Substitutions in a minibinder against a Clostridium MarR family protein

The target is a MarR family protein from Clostridium.

Target sequence: MDDKELTVIAENMLSIFPLIIKKFSKIGDFENNQCLPISQCNILFLLHTLGILTMSEISKRLSINKSNLTPLIDKLISENLVERIPGEKDRRIIQISLTEKGVGFVESRRGLATSKLKEKFSQFSEEELKELSYSFDTINKIISKMEN

Starting binder sequence: GSSASDAGLSPKQRKIRAAAIQFGLDFIDAYKKYRDEVDEIFAKDPNGDQEALKKAYDKFLKEQDKIIEEFLDRLQKAR

Computed backbone of the complex, before any changes:
Amino acid sequence: MDDKELTVIAENMLSIFPLIIKKFSKIGDFENNQCLPISQCNILFLLHTLGILTMSEISKRLSINKSNLTPLIDKLISENLVERIPGEKDRRIIQISLTEKGVGFVESRRGLATSKLKEKFSQFSEEELKELSYSFDTINKIISKMEN
Amino acid sequence: GSSASDAGLSPKQRKIRAAAIQFGLDFIDAYKKYRDEVDEIFAKDPNGDQEALKKAYDKFLKEQDKIIEEFLDRLQKAR
């Protein structure tokens, strides 16, 4: 099994984390400061995935209203993980971008977990890895049926 | 290659499935504990003590890493 296939399996395993968080999150967790560290990480992962975004785009995609989003962004700027940049087409529109430190933060956390998983997964047959993938799908179905 | 039912799995496949299920259960438990800590932080300070929230999240991230390591250990034993 090649490295790309091992990476897909590892990424599928790690995708369970946001599914569990979403299922068991209380209403308003992303609209208040209750999950500030989680909301900060979600902002960083979103920017890493989609690139440079406006405040409105981040607000819409994460369902965080702008009044709650502003202090989260200010905190990430103070930690030098993101920066504000003027829009190219309209410099009055402010965009949010990961800094080099922000990219490193995201990649170090996700890359380390993926590397460890790929090392272990390479020791199993393709059929055993398919059972592992099926098991993660089963977990998602079970979680969806659980009471909060 | 045999049936996908619990009774049709090889011993190794059963251990792999059990490890994956335990991984999911461990993470659910860790997230619920983290959520309870956040609720307690907001109960003490309605605006949310930012240092306490950061510490709770860092603790949750460490627990997440531990859960991954425990899963990998279970997979190793299944070999």

All structures and binding outcomes here are computational estimates, and none has been measured.

1. The starting binder, which has no reliable pose on the target, receives D to P at position 39 and Q to M at position 76. Is this mutant likely to gain or lose affinity? It is predicted to gain, and it becomes the parent sequence. M76, on the binder's second helix, rests against target Q123 and F124, while binder P39 makes no lasting contact. Methionine plausibly suits the aromatic ring, though either substitution could be responsible.

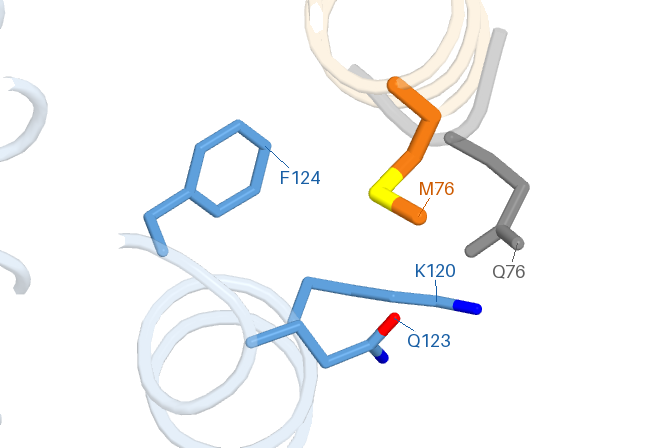
Q to M at position 76 near target K120, Q123 and F124, with the old side chain gray, the new one orange and target residues blue. These views use one predicted model apiece and draw its polar contacts as dashes; only those that persist from model to model count as bonds in the text.

2. In the second helix, binder Q50 has no stable contact, while L75 lies against target F121, F124 and L132. Does binding rise after Q to L at position 50 and L to K at position 75? No, predicted binding falls sharply, and the parent sequence stays. No reliable pose emerges, probably because lysine brings a charge into a hydrophobic cluster.

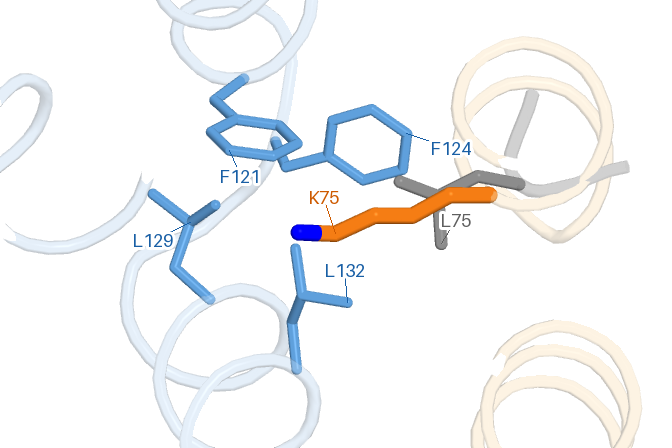
L to K at position 75, overlaid on the parent's pose, with target F121, F124, L129 and L132.

3. In the first helix, binder A20 touches target F136, and binder Y31 meets target I21, F24 and S25. With A to Q at position 20 and Y to A at position 31, is it true that the mutant binds less well than the parent sequence? True, it is predicted to bind far less well and is dropped. It cannot be placed with confidence. Glutamine may crowd a tight spot, while alanine gives up a broad aromatic surface.

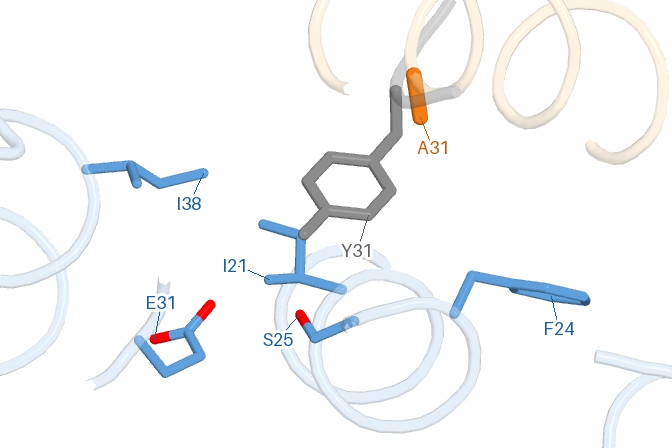
Y to A at position 31, overlaid on the parent's pose, with target I21, F24, S25, E31 and I38.

4. Binder G24, in the first helix, grazes target I20 and I139, while the binder's loop residue D45 has no regular partner. Is binding enhanced by G to V at position 24 and D to N at position 45? Yes, predicted binding is greatly enhanced, and both are kept. V24 nestles against target I16 and I139, N45 stays unengaged, and binder F42 and L53 reach target L36. Valine likely fills a hydrophobic gap left by glycine, although it is not tested alone.

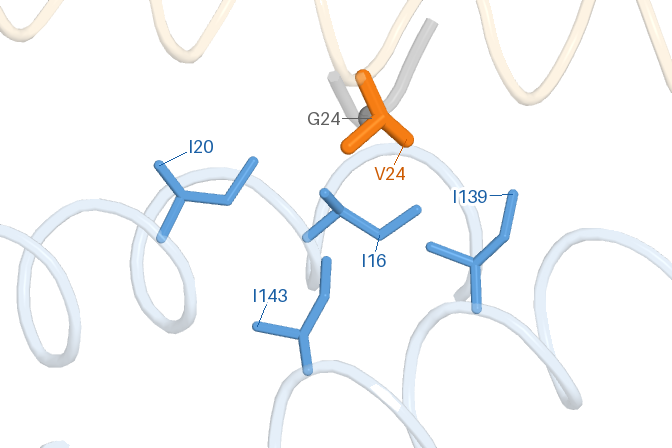
G to V at position 24, with target I16, I20, I139 and I143.

5. Binder Y31 contacts target I21, F24, S25 and I38, and binder E69 forms a salt bridge with target K116. Is affinity likely to grow or shrink with Y to M at position 31 and E to W at position 69? A large loss is predicted, so neither is kept. M31 retains only target I21 and S25, and W69 leans on target K120. Losing the tyrosine ring and the charge pair could each contribute.

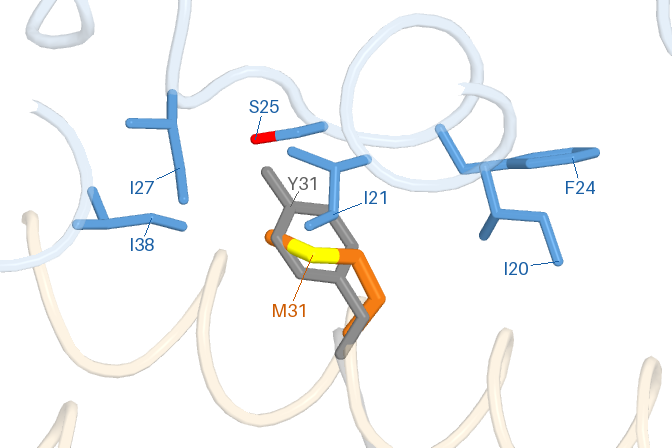
Y to M at position 31, with target I20, I21, F24, S25, I27 and I38.

6. In the first helix, binder I16 sits against target E128, E131 and L132, while binder P39 lacks a consistent contact. Does binding rise after I to K at position 16 and P to Q at position 39? No, computed binding drops steeply, and the parent sequence stands. No dependable pose remains. Despite the nearby glutamates, position 16 may need hydrophobic packing, or removing proline may reshape the helix.

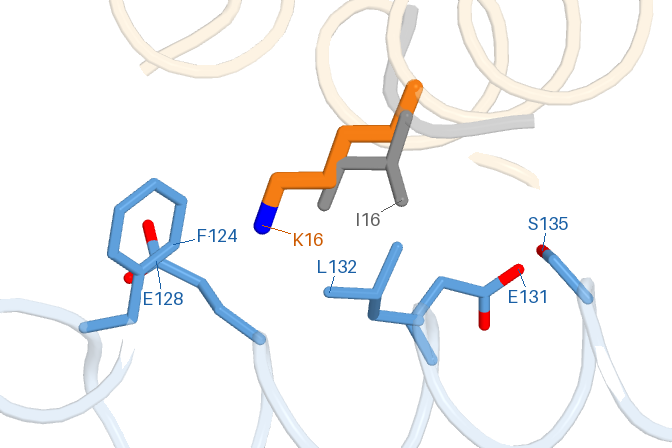
I to K at position 16, overlaid on the parent's pose, with target F124, E128, E131, L132 and S135.

7. Binder R35 hydrogen-bonds to the backbone of target F24, and binder Y57 covers target P37, I38 and C41. Is it true that R to Q at position 35 and Y to F at position 57 weaken binding? False, this mutant is predicted to bind better and becomes the parent sequence. Q35 hydrogen-bonds to the backbone of target F24, K26 and I27, while F57 keeps tyrosine's partners. Binder Y31 also gains a hydrogen bond to the backbone of target I21. Glutamine's amide both donates and accepts hydrogen bonds, which may suit this target loop, though F57 could also help.

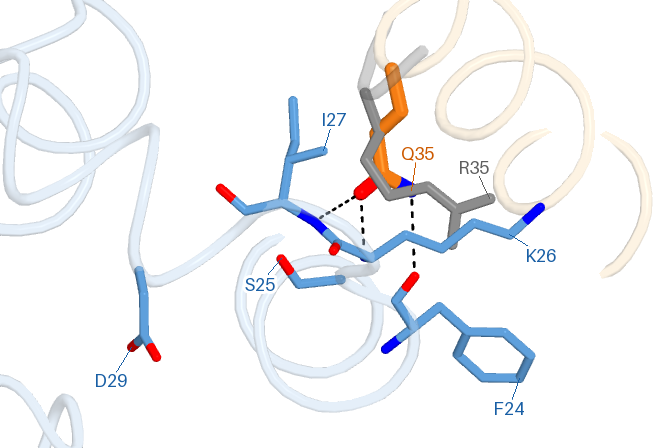
R to Q at position 35, with target F24, S25, K26, I27 and D29.

8. Binder Q35 holds that backbone, and V38, a turn along the helix, touches target I27 and F30. Is binding enhanced by Q to W at position 35 and V to L at position 38? No, it is predicted to diminish, and the mutant is set aside. W35 spreads onto target F30, L36 and I38 but loses the hydrogen bonds, and L38 trades target I27 for L36. Wider packing apparently cannot replace those bonds.

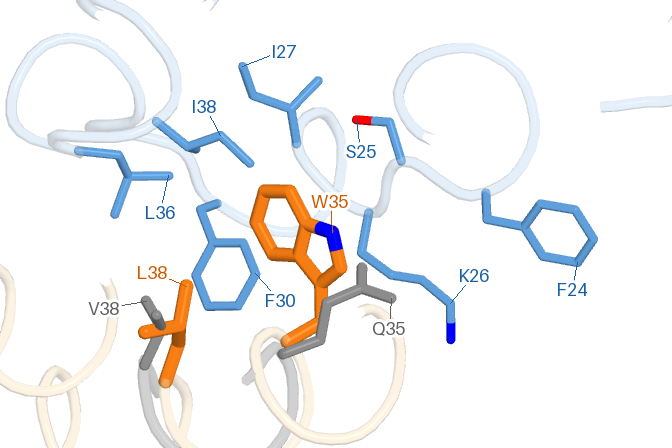
Q to W at position 35 and V to L at position 38, with target F24, S25, K26, I27, F30, L36 and I38.

9. Binder Y34 touches target I38, and the binder's terminal R79 lies on target F124. Is a gain or loss of affinity likely with Y to F at position 34 and R to L at position 79? A large loss is expected, and neither is adopted. The mutant has no trustworthy pose. The contacts do not explain this, since both new side chains could pack on such partners.

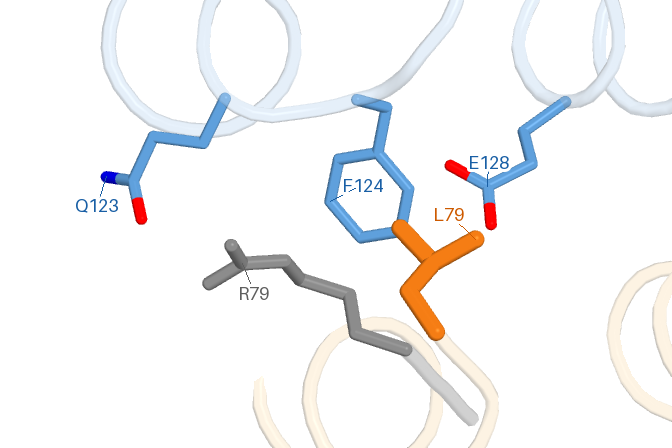
R to L at position 79, overlaid on the parent's pose, with target Q123, F124 and E128.

10. Binder R17 forms a salt bridge with target E131, and binder F27 meets target F17, I20 and I21. Does binding rise after R to Q at position 17 and F to A at position 27? No, predicted binding stays about level, and the parent sequence is retained. Q17 only skims target E131 and S135, and A27 keeps just target F17. New packing by binder Y31, F60 and I68 on target I20, I21 and L14, respectively, may compensate.

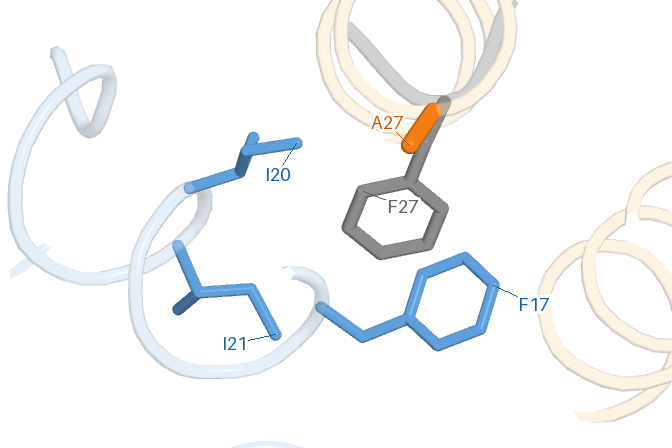
F to A at position 27, with target F17, I20 and I21.

11. Binder V24 contacts target I16 and I139, and binder R79 contacts target F124. Is it true that V to I at position 24 and R to N at position 79 weaken binding? True, modelled binding is much weaker, and both are discarded. No convincing pose is found. Isoleucine may overfill the space, or asparagine may be too short to cover the target's ring.

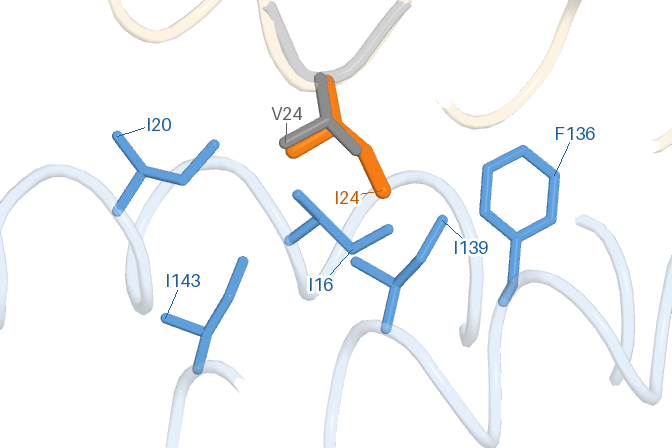
V to I at position 24, overlaid on the parent's pose, with target I16, I20, F136, I139 and I143.

12. Binder R17 pairs with target E131, while binder Y31 spans target I21, F24, S25 and I38. Is binding enhanced by R to H at position 17 and Y to A at position 31? No, predicted binding is diminished, and the parent sequence stays. H17 hydrogen-bonds to target E131 and S135, but A31 merely brushes target I20 and I21. Losing tyrosine's packing and backbone bond is the likelier cause.

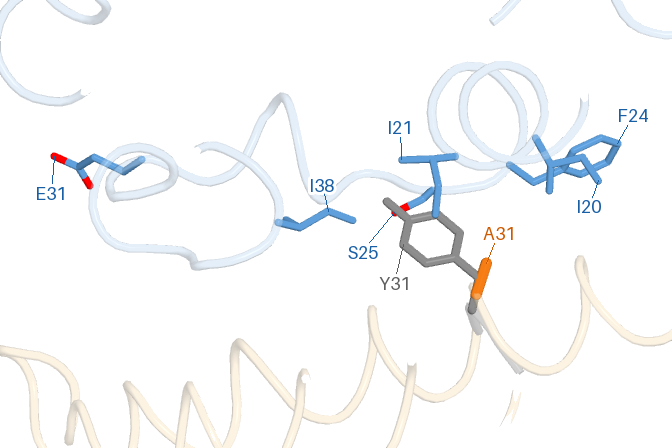
Y to A at position 31, with target I20, I21, F24, S25, E31 and I38.

13. Binder V24 rests on target I16 and I139, and binder F57 on target P37, I38 and C41. Is a mutant with V to G at position 24 and F to Y at position 57 likely to gain or lose affinity? It is predicted to lose a great deal and is dropped. G24 scarcely reaches target I20, while Y57 keeps the same partners. This points to the reopened gap at position 24, without excluding a cost from the added hydroxyl.

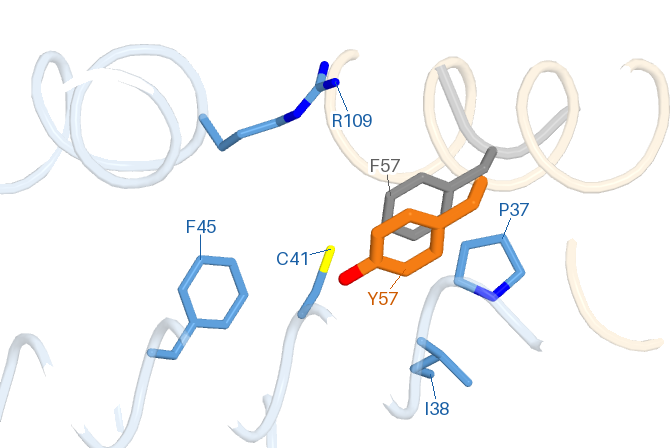
F to Y at position 57, with target P37, I38, C41, F45 and R109.

14. Binder F42 lies against target F30 and Q34, and binder E69 pairs with target K116. Does binding rise after F to W at position 42 and E to H at position 69? No, a steep fall is predicted, and neither is kept. W42 retains only target Q34, H69 has no persistent contact, and binder Y31 and Q35 lose their hydrogen bonds to target I21 and I27. The bulkier ring may disturb the fit, compounding the missing salt bridge.

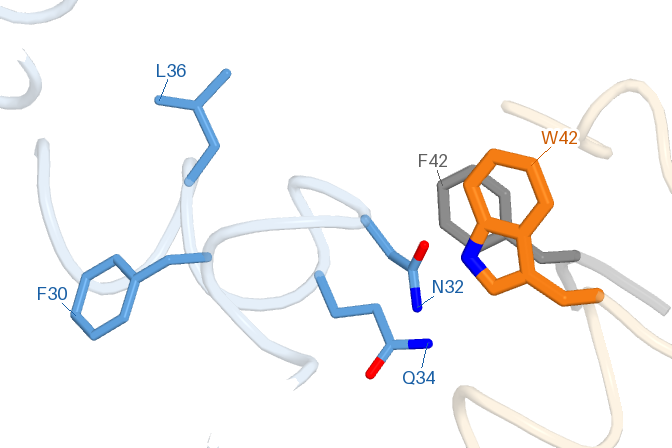
F to W at position 42, with target F30, N32, Q34 and L36.

15. Binder V24 meets target I16 and I139, while binder F71 sits among target M13, F121, L132 and F136. Is it true that V to D at position 24 and F to E at position 71 weaken binding? True, binding is expected to be far weaker, and the parent sequence stands. The binder has no dependable placement, probably because burying carboxylates among hydrophobic residues is costly.

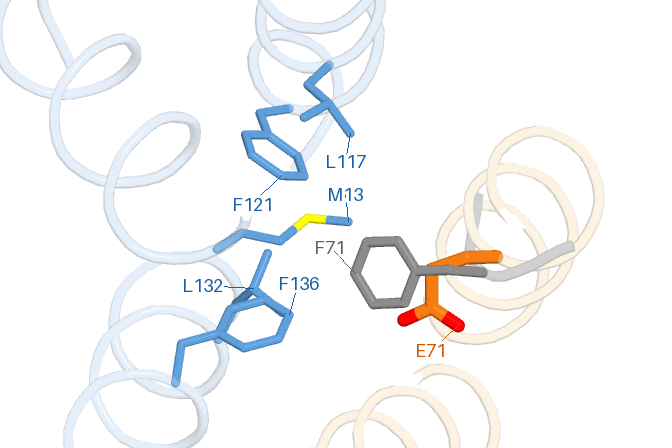
F to E at position 71, overlaid on the parent's pose, with target M13, L117, F121, L132 and F136.

16. Binder Y31 and Q35 pack along the target from I21 to I27 and hydrogen-bond to its backbone. Is binding enhanced by Y to I at position 31 and Q to S at position 35? No, computed binding is diminished, and the mutant is set aside. I31 touches only target I21, and S35 touches target S25 and I27. Neither bonds to the backbone, presumably because isoleucine lacks a hydroxyl and serine lacks reach.

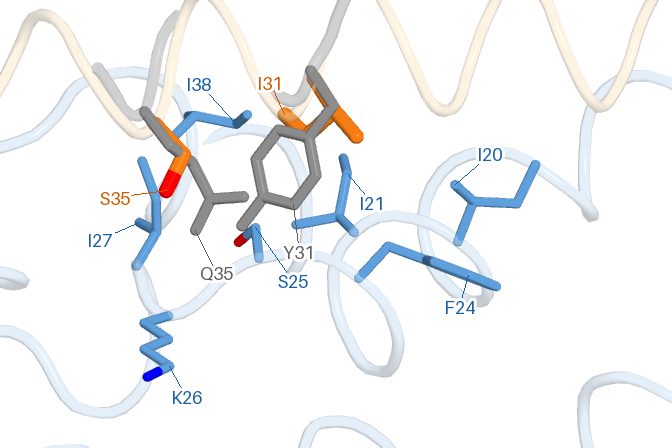
Y to I at position 31 and Q to S at position 35, with target I20, I21, F24, S25, K26, I27 and I38.

17. Binder Q35 bonds to the backbone of target F24, K26 and I27, and binder L61 leans on target R109. Is affinity likely to grow or shrink with Q to N at position 35 and L to I at position 61? It is predicted to shrink, so neither is adopted. N35 keeps only the hydrogen bond to target F24, while I61 still meets target R109. The shorter amide probably cannot span the loop, though isoleucine may also shift the fit.

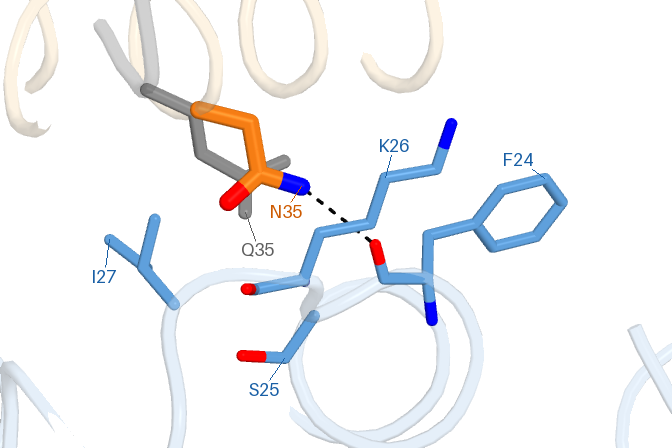
Q to N at position 35, with target F24, S25, K26 and I27.

The best design overall is mutant 7, which has a confidently modelled interface and is predicted to bind far better than the start. It carries the new residues V24, Q35, P39, N45, F57 and M76.

Final sequence: GSSASDAGLSPKQRKIRAAAIQFVLDFIDAYKKYQDEVPEIFAKNPNGDQEALKKAFDKFLKEQDKIIEEFLDRLMKAR

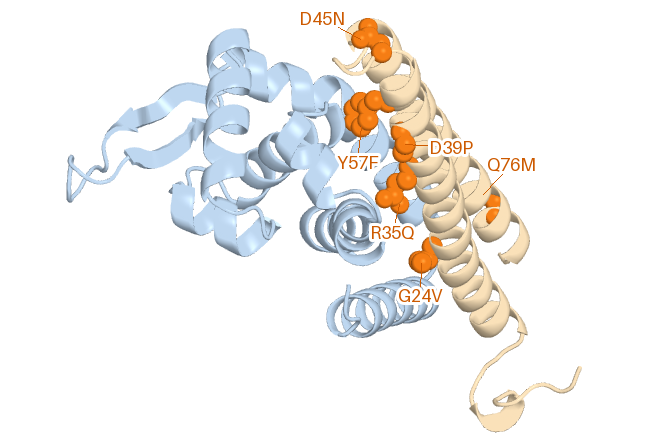
The final complex, with the target pale blue, the binder pale orange and side chains that differ from the start as orange spheres.

The predictions favor a broad hydrophobic face across both binder helices, although paired substitutions leave each position's role an inference. On the first helix they favor isoleucine at 16, a small residue at 20, valine at 24 against target I16 and I139, and phenylalanine at 42. On the second they favor phenylalanine at 57, with nonpolar side chains at 71, 75 and 76 covering the target patch of F121, F124, L132 and F136.

The favored polar contacts come from tyrosine at 31 and glutamine at 35, which reach the target backbone, and from glutamate at 69, opposite target K116. Binder R17 and F27 appear more forgiving, while both mutants that replace R79 fare badly. The predictions argue against charges in the hydrophobic face, glycine or extra bulk at 24, removing the ring at 31, and a shorter or bulkier side chain at 35.